# Nanobody contacts on a Paracoccus Rap1a-domain protein

The target was a Rap1a immunity protein domain-containing protein from Paracoccus, and the binder was a 118-residue nanobody. All structures and binding outcomes here were computed, not measured.

Target sequence: MPRFSLCLALALALATPATAQVTEEDVCEVAGDLMHIAVTQREGGATQRQAARYIAAGIGEAASNQSGSRADRQHVANLLGGMATTLLRIAYSLDLDPRIDNAQVAARTVYAMCLKGEL

Starting nanobody: QVQLVETGGGLVQPGGSLKLSCAASGSILFISTMGWYRQAPGKQRELVATMTRSGDTKSEDSVKGRFTISRDNAKNTVYLQMNSLKPEDTAVYYCNAESRVLQREEYWGQGTQVTVSS

A model of the two together, with the target as the first chain:
Amino acid sequence: MPRFSLCLALALALATPATAQVTEEDVCEVAGDLMHIAVTQREGGATQRQAARYIAAGIGEAASNQSGSRADRQHVANLLGGMATTLLRIAYSLDLDPRIDNAQVAARTVYAMCLKGEL
Amino acid sequence: QVQLVETGGGLVQPGGSLKLSCAASGSILFISTMGWYRQAPGKQRELVATMTRSGDTKSEDSVKGRFTISRDNAKNTVYLQMNSLKPEDTAVYYCNAESRVLQREEYWGQGTQVTVSS
Repeated sequence: MPRFSLCLALALALATPATAQVTEEDVCEVAGDLMHIAVTQREGGATQRQAARYIAAGIGEAASNQSGSRADRQHVANLLGGMATTLLRIAYSLDLDPRIDNAQVAARTVYAMCLKGEL
Repeated sequence: QVQLVETGGGLVQPGGSLKLSCAASGSILFISTMGWYRQAPGKQRELVATMTRSGDTKSEDSVKGRFTISRDNAKNTVYLQMNSLKPEDTAVYYCNAESRVLQREEYWGQGTQVTVSS
């Protein structure tokens, strides 16, 4: 019977977009996007601190637009902020190659590692 | 809280070309996927092409080889280059953007008319 309960939960989530559940893959997609943003900021000449401020502002704006309680929105902001701190450290430590799309490569690598539970 | 503005639609002869543009503004940091849908009179809205932030694309079989989606992440703009246009491509073309934070949010433009007729 547990498999039927899981199927029903997924069906309800799909039927009500406002209650759509966040999956592990969704989290990993966000991680990939944050890495893409971080590398793009670095390639544009931003320092790590400048990129961190830019990303923090965007996180704050995105969290404030979420439904839910203030505590829930703050939890989202804290989660995203922690991910961003780690990914910025990595992004500013990379050896960039001007002949490739560094942001795309880094983003895809982070997504794959996240799915494997490796970061 | 994302606004999408399409430009580039119009009237063109069969075999002609058009380039559509869609610029996003507002809370754009977490926009992940942008793309194009179309709706012909009496038909359901259908996917034309989408592109993720990292450049992964998806397109409808009927437009492959003729339509090319591209994206300028710095300008938060997606483009649709439409070549070898056919009367069957006549539709209102809608820009779409998806934001990925906790919950997926979806945004739509007002649409731009593309008419392919002799």

The site was mostly helical, with hydrophobic target residues such as Leu34, Ile37 and Ile59 and an acidic stretch comprising Asp26, Glu29 and Asp33. Numbering runs sequentially along each chain, without an antibody scheme. Every swap was in the binder and was made on the current lead, initially the starting nanobody.

## CDR1 and CDR3 on the helical face

The first variant was p.Phe30Tyr + p.Arg104Val. In CDR1, Phe30 had packed against target Leu34, Ile59 and Ala62, while Arg104 in CDR3 had formed a salt bridge with target Asp26. With both swaps in place, predicted binding was far worse, and no reliable pose emerged. A hydroxyl among hydrophobic residues may have been costly, but the lost salt bridge could also have contributed.

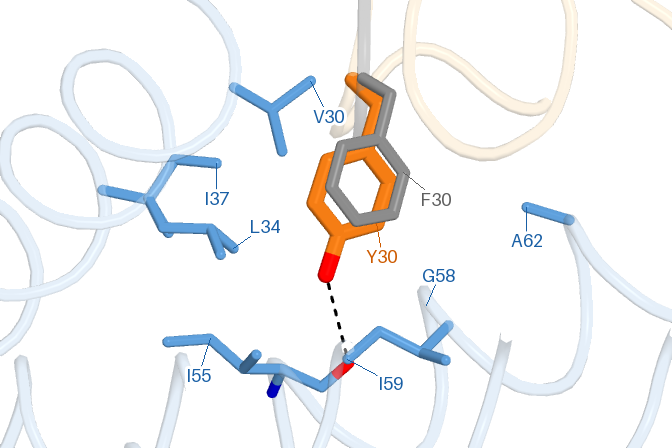
The p.Phe30Tyr swap near target Leu34, Ile59 and Ala62, with the old side chain gray, the new one orange and target residues blue. Only one of the repeated predictions is pictured each time, with dashes for its possible hydrogen bonds; the text counts only contacts that most of the models share.

The p.Leu102Thr swap changed a CDR3 residue that had rested on target Val22 and Val76. The variant was predicted to be on par with the current lead and was not kept. Threonine met target Leu12, Thr16 and Val76 and hydrogen-bonded to Gln66, while binder Phe30 picked up target Val30. These contacts perhaps offset the smaller hydrophobic surface.

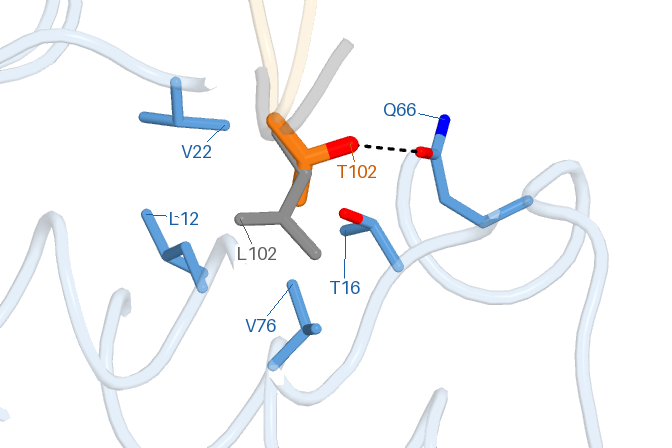
The p.Leu102Thr swap with target Leu12, Thr16, Val22, Gln66 and Val76.

Next came p.Leu29Asp, at a CDR1 leucine nestled among target Ile37, Tyr54, Ile55 and Gly58. Affinity was estimated to be far lower than that of the current lead. The model could not place the binder with confidence, probably because this nonpolar patch offered little to compensate a buried carboxylate.

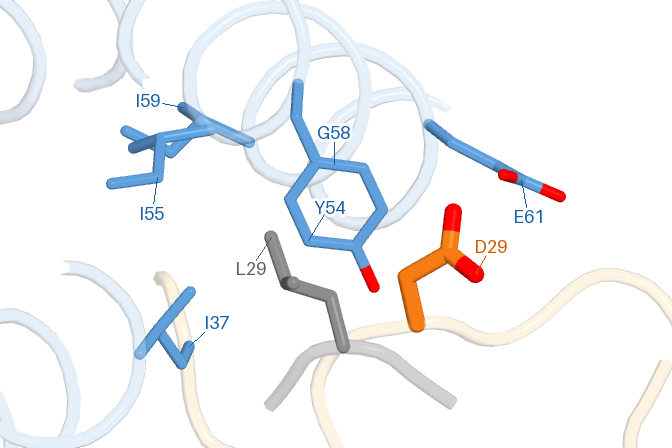
The p.Leu29Asp swap with target Ile37, Tyr54, Ile55 and Gly58.

In p.Arg100Lys, the original CDR3 arginine had packed on target Glu29 and paired with its charge. The variant was predicted to engage the target about as tightly as the current lead, which stayed. Lysine formed salt bridges with target Asp26 and Glu29, while binder Gln1 lost its packing on target Asn65. The two cations seemed interchangeable here.

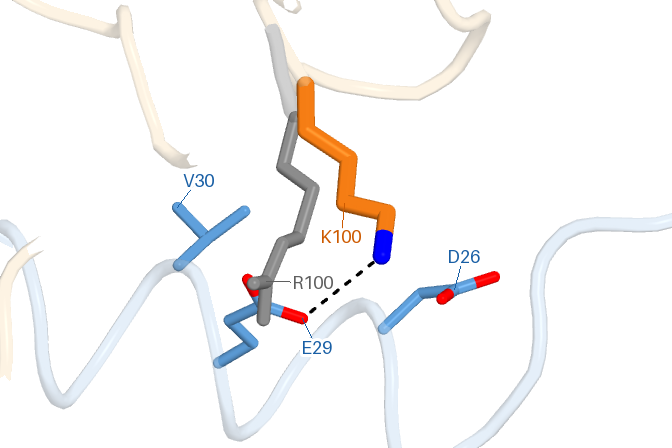
The p.Arg100Lys swap with target Asp26, Glu29 and Val30.

## CDR2 and the hydrophobic contacts

The p.Arg53Ser + p.Gln103Tyr variant altered CDR2 and CDR3. Arg53 had lain against target Asp33, His36 and Ile37, with a salt bridge to Asp33; Gln103 had only grazed target residues including Val22, Gln66 and Ser67. The pair was predicted to be strongly detrimental and gave no dependable pose. Losing arginine's reach and charge was a plausible cause, though the tyrosine's effect was not separated.

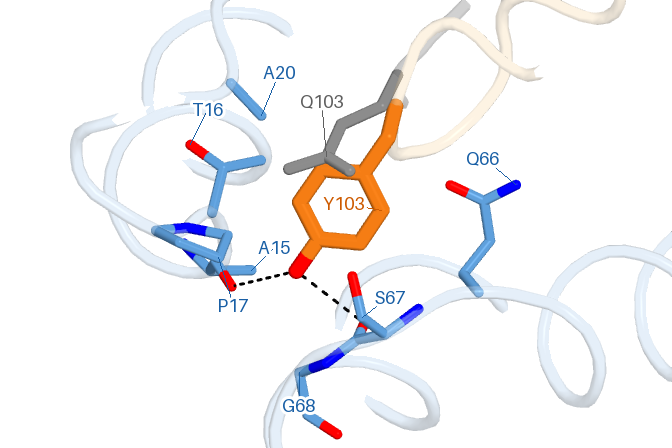
The p.Gln103Tyr swap with target Ala20, Gln66, Ser67 and nearby residues.

In p.Phe30Trp + p.Leu102His, the outgoing phenylalanine had contacted target Leu34, Ile59 and Ala62, and the leucine target Val22 and Val76. This binder was expected to bind far worse, and its placement was uncertain. Tryptophan may have been too bulky, or histidine's polar ring ill suited to its neighbours.

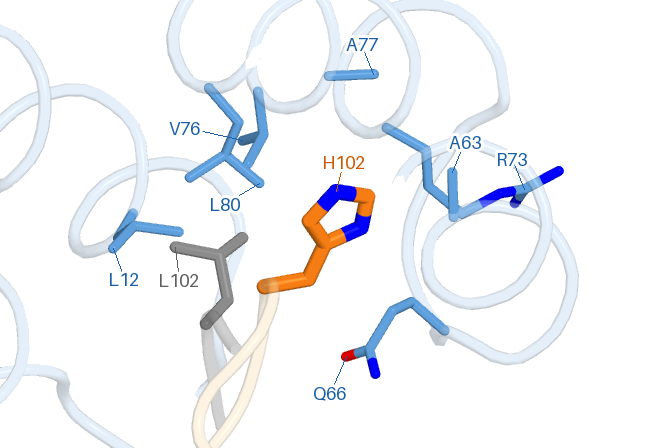
The p.Leu102His swap with target Gln66, Val76, Leu80 and nearby residues.

The p.Phe30Leu + p.Ser99Gln variant replaced the same phenylalanine and a CDR3 serine that had made no persistent target contact. It was modelled as a better binder and became the current lead. Leu30 packed on target Ile59, Gln99 brushed target Ala62, and binder Gln103 gained a hydrogen bond to target Ser67. A smaller aliphatic residue may have seated more easily between the helices, but neither swap was tested alone.

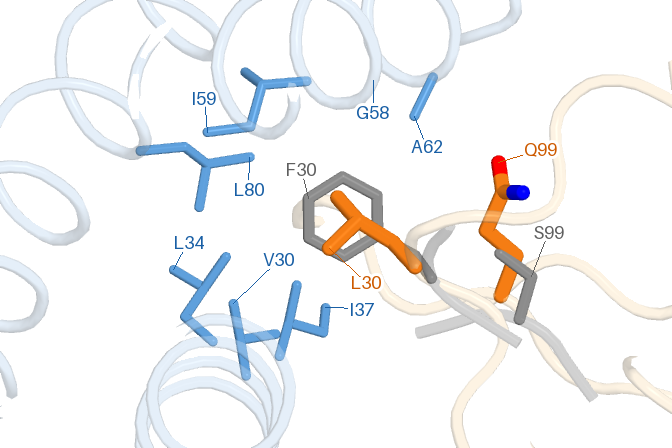
The p.Phe30Leu + p.Ser99Gln swaps with target Leu34, Ile59, Ala62 and nearby residues.

The p.Leu29Pro + p.Leu102Gly variant removed leucines that had packed, respectively, on the target's patch around Ile37 and Tyr54 and on its Val76 and Leu80. Estimated affinity was far lower than that of the current lead. Pro29 retained only target Tyr54 and Gly58, Gly102 made just glancing contact, and binder Ser54 lost a backbone hydrogen bond to target Arg108. Extra packing by binder Leu30 and Gln99 apparently could not replace the lost hydrophobic contact.

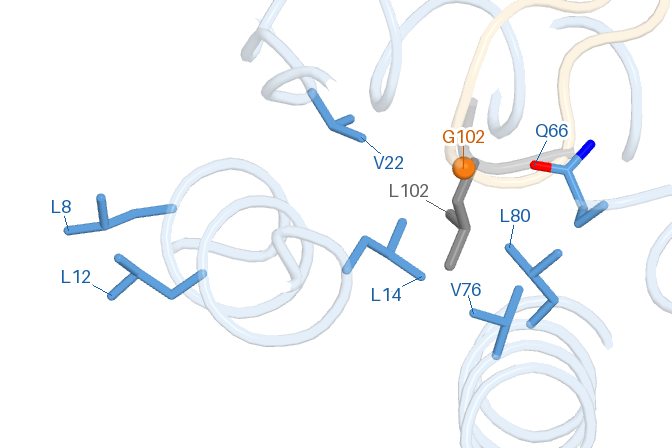
The p.Leu102Gly swap with target Val22, Gln66, Val76 and Leu80.

## The acidic stretch and its surroundings

In p.Arg100Asn + p.Arg104Pro, both arginines had formed salt bridges: Arg100 with target Asp26 and Glu29, and Arg104 with Asp26. The variant was predicted to engage the target more tightly and took over as the current lead. Asn100 packed on target Val30, and Pro104 had no stable contact. Binder Leu102 traded target Val76 for Val27, Val30 and Leu79, while binder Gln103 lost its bond to target Ser67. A reshaped CDR3 with better hydrophobic packing may have outweighed the salt bridges, which often contribute little when exposed to water.

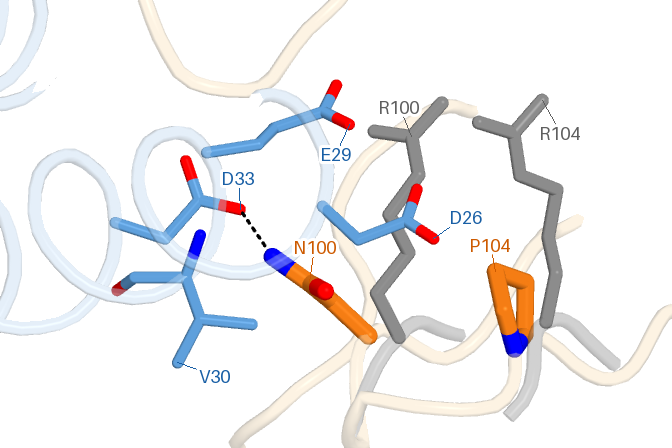
The p.Arg100Asn + p.Arg104Pro swaps with target Asp26, Glu29, Val30 and Asp33.

The p.Ser32Val swap changed a CDR1 serine that had only skimmed target Asp33. It was predicted to be severely detrimental, leaving no credible pose. So light a contact did not explain the result; a branched side chain may have crowded the interface or disturbed the loop.

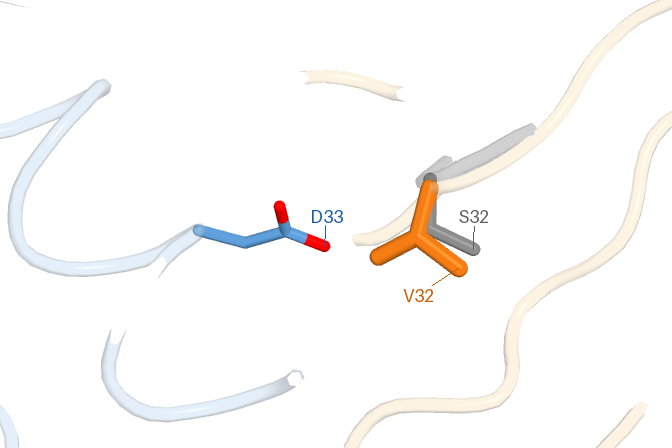
The p.Ser32Val variant laid onto the earlier design's pose, beside target Asp33.

In p.Asn100Lys + p.Glu105Gln, Asn100 had packed on target Val30, and Glu105 in CDR3 had lightly touched target Gln66 and Ser67. With these swaps, the binder was predicted to bind worse than the current lead. Lys100 formed a salt bridge with target Glu29, while Gln105 remained peripheral. Binder Leu29, Leu30 and Val101 gained some packing, but Val101 lost target Gln66 and Leu80, and binder Leu102 lost target Val22. The restored charge may have come at the expense of CDR3's fit.

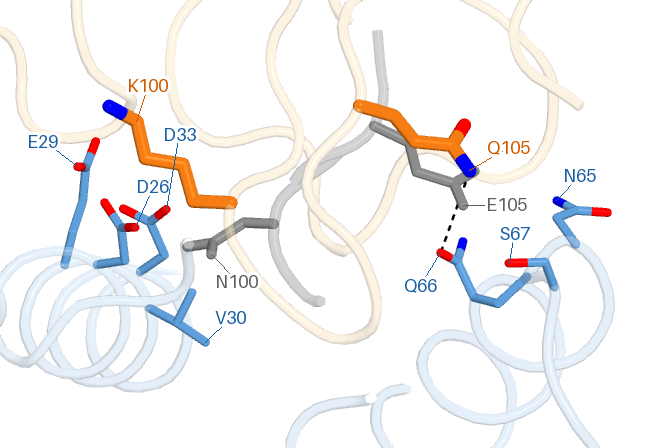
The p.Asn100Lys + p.Glu105Gln swaps with target Asp26, Glu29, Val30, Asn65 and Gln66.

The p.Gly26Asp + p.Leu102Phe variant changed a CDR1 glycine just touching target Glu61 and a leucine surrounded by target Val22, Val27, Val30, Leu79 and Leu80. It was computed to be a much poorer binder than the current lead, with no trustworthy pose. Either repulsion from target Glu61 or an oversized ring at binder position 102 could have been responsible.

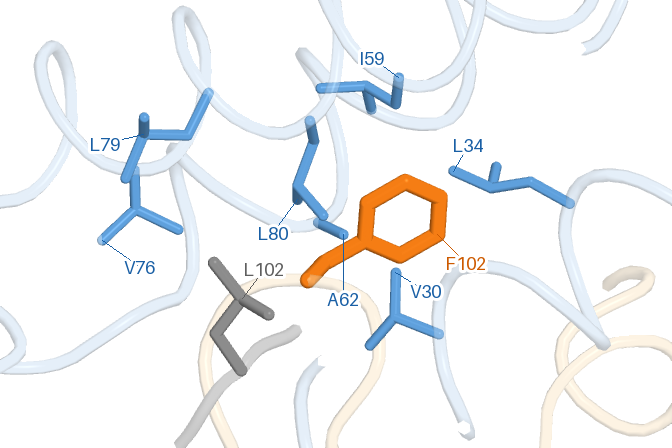
The p.Leu102Phe variant laid onto the earlier design's pose, with target Val30, Leu79, Leu80 and nearby residues.

## The rim of the site

The p.Glu105Leu swap replaced the glutamate that had grazed target Gln66 and Ser67. Affinity was estimated to be higher, making this variant the current lead. Leu105 packed on target Asn65 and Gln66; binder Leu29 added target Ile59, and binder Leu30 added target Leu34 and Leu80. Leucine probably lay against these uncharged side chains more readily than a hydrated carboxylate, perhaps helping CDR1 settle too.

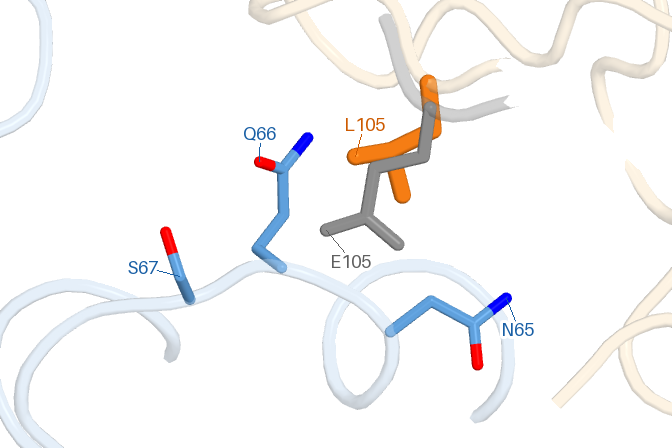
The p.Glu105Leu swap with target Asn65, Gln66 and Ser67.

In p.Ser32Thr + p.Arg53Pro, the serine had brushed target Glu29 and Asp33, and the arginine had packed on target Asp33, His36 and Ile37. The variant was expected to engage the target far less tightly, and no convincing pose was found. Threonine branches like the valine tried earlier, while proline removed arginine's reach and constrained the backbone, so either could have been the cause.

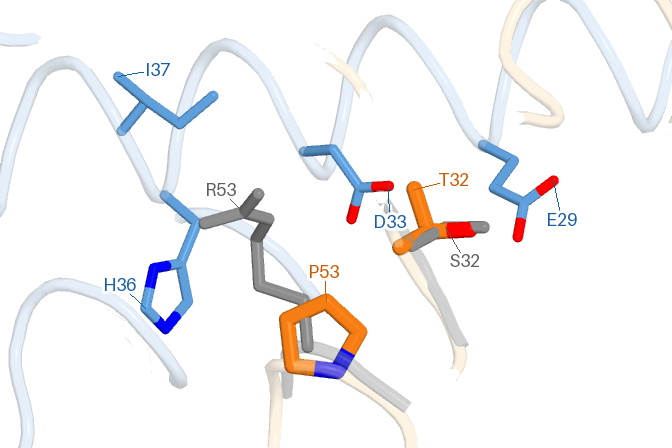
The p.Ser32Thr + p.Arg53Pro variant laid onto the earlier design's pose, with target Glu29, Asp33, His36 and Ile37.

The p.Ser54Asn swap altered a CDR2 residue whose backbone had hydrogen-bonded to target Gln104 and Arg108. It was predicted to be neutral and was not carried forward. Asparagine kept those bonds and added packing on the same residues, suggesting that the backbone mattered more than the side chain.

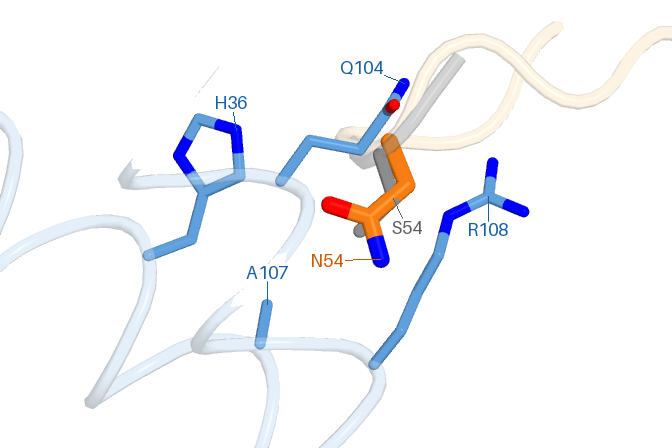
The p.Ser54Asn swap with target His36, Gln104, Ala107 and Arg108.

The p.Asn100Lys + p.Pro104Tyr variant replaced an asparagine that had hydrogen-bonded to target Glu29 and the Asp26 backbone while packing on Val30, and a proline that by then rested on target Asp26. This binder was predicted to bind far worse than the current lead. The pose shifted, with Lys100 pairing with target Glu29 and Tyr104 reaching target Ala20. Despite some new packing, binder Leu30 lost target Leu34 and Leu80, and binder Gln1 lost its backbone bond to target Asn65. The larger residues may have displaced CDR3, and CDR1 with it.

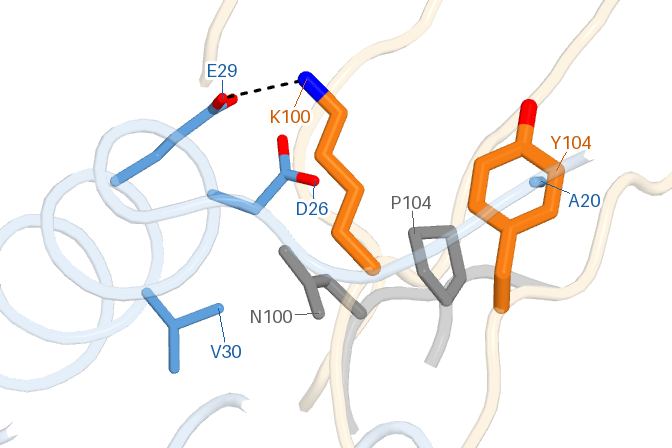
The p.Asn100Lys + p.Pro104Tyr swaps with target Ala20, Asp26, Glu29 and Val30.

## What the target wanted from a binder

The best design carried p.Phe30Leu + p.Ser99Gln + p.Arg100Asn + p.Arg104Pro + p.Glu105Leu. It was predicted to bind far better than the starting nanobody, with a confidently modelled interface.

Final nanobody: QVQLVETGGGLVQPGGSLKLSCAASGSILLISTMGWYRQAPGKQRELVATMTRSGDTKSEDSVKGRFTISRDNAKNTVYLQMNSLKPEDTAVYYCNAEQNVLQPLEYWGQGTQVTVSS

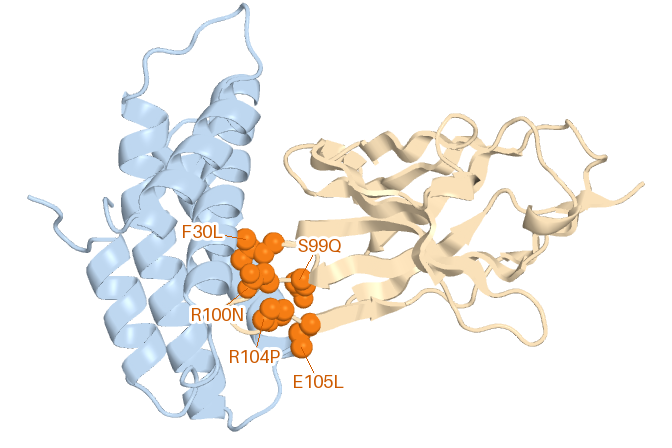
The whole final complex, with the target pale blue, the binder pale orange and side chains that differ from the start as orange spheres.

The predictions favored a core of medium-sized aliphatic side chains. Binder Leu29 covered the target patch around Ile37 and Tyr54, Leu30 met target Leu34 and Leu80, Val101 lay on target Ala62, Gln66 and Leu80, and Leu102 on target Val27, Val30, Leu79 and Leu80. Binder Leu105 extended this packing to target Asn65 and Gln66.

Around that core, they favored compact, neutral Asn100 and Pro104, tested together, over arginines facing the target's acidic stretch. In CDR2, the best design retained Arg53 along target Asp33, His36 and Ile37, the backbone bonds of position 54, and an untested salt bridge from Asp56 to target Arg108. Binder Gln1, Ser27, Gln99 and Tyr107 hydrogen-bonded to target Asn65.

The clearest things to avoid, each predicted from a single swap, were aspartate at binder position 29 and valine in place of Ser32. Paired swaps argued less firmly against larger aromatics at 30, rings or glycine at 102, replacing Arg53, and putting lysine at 100 once asparagine was in place.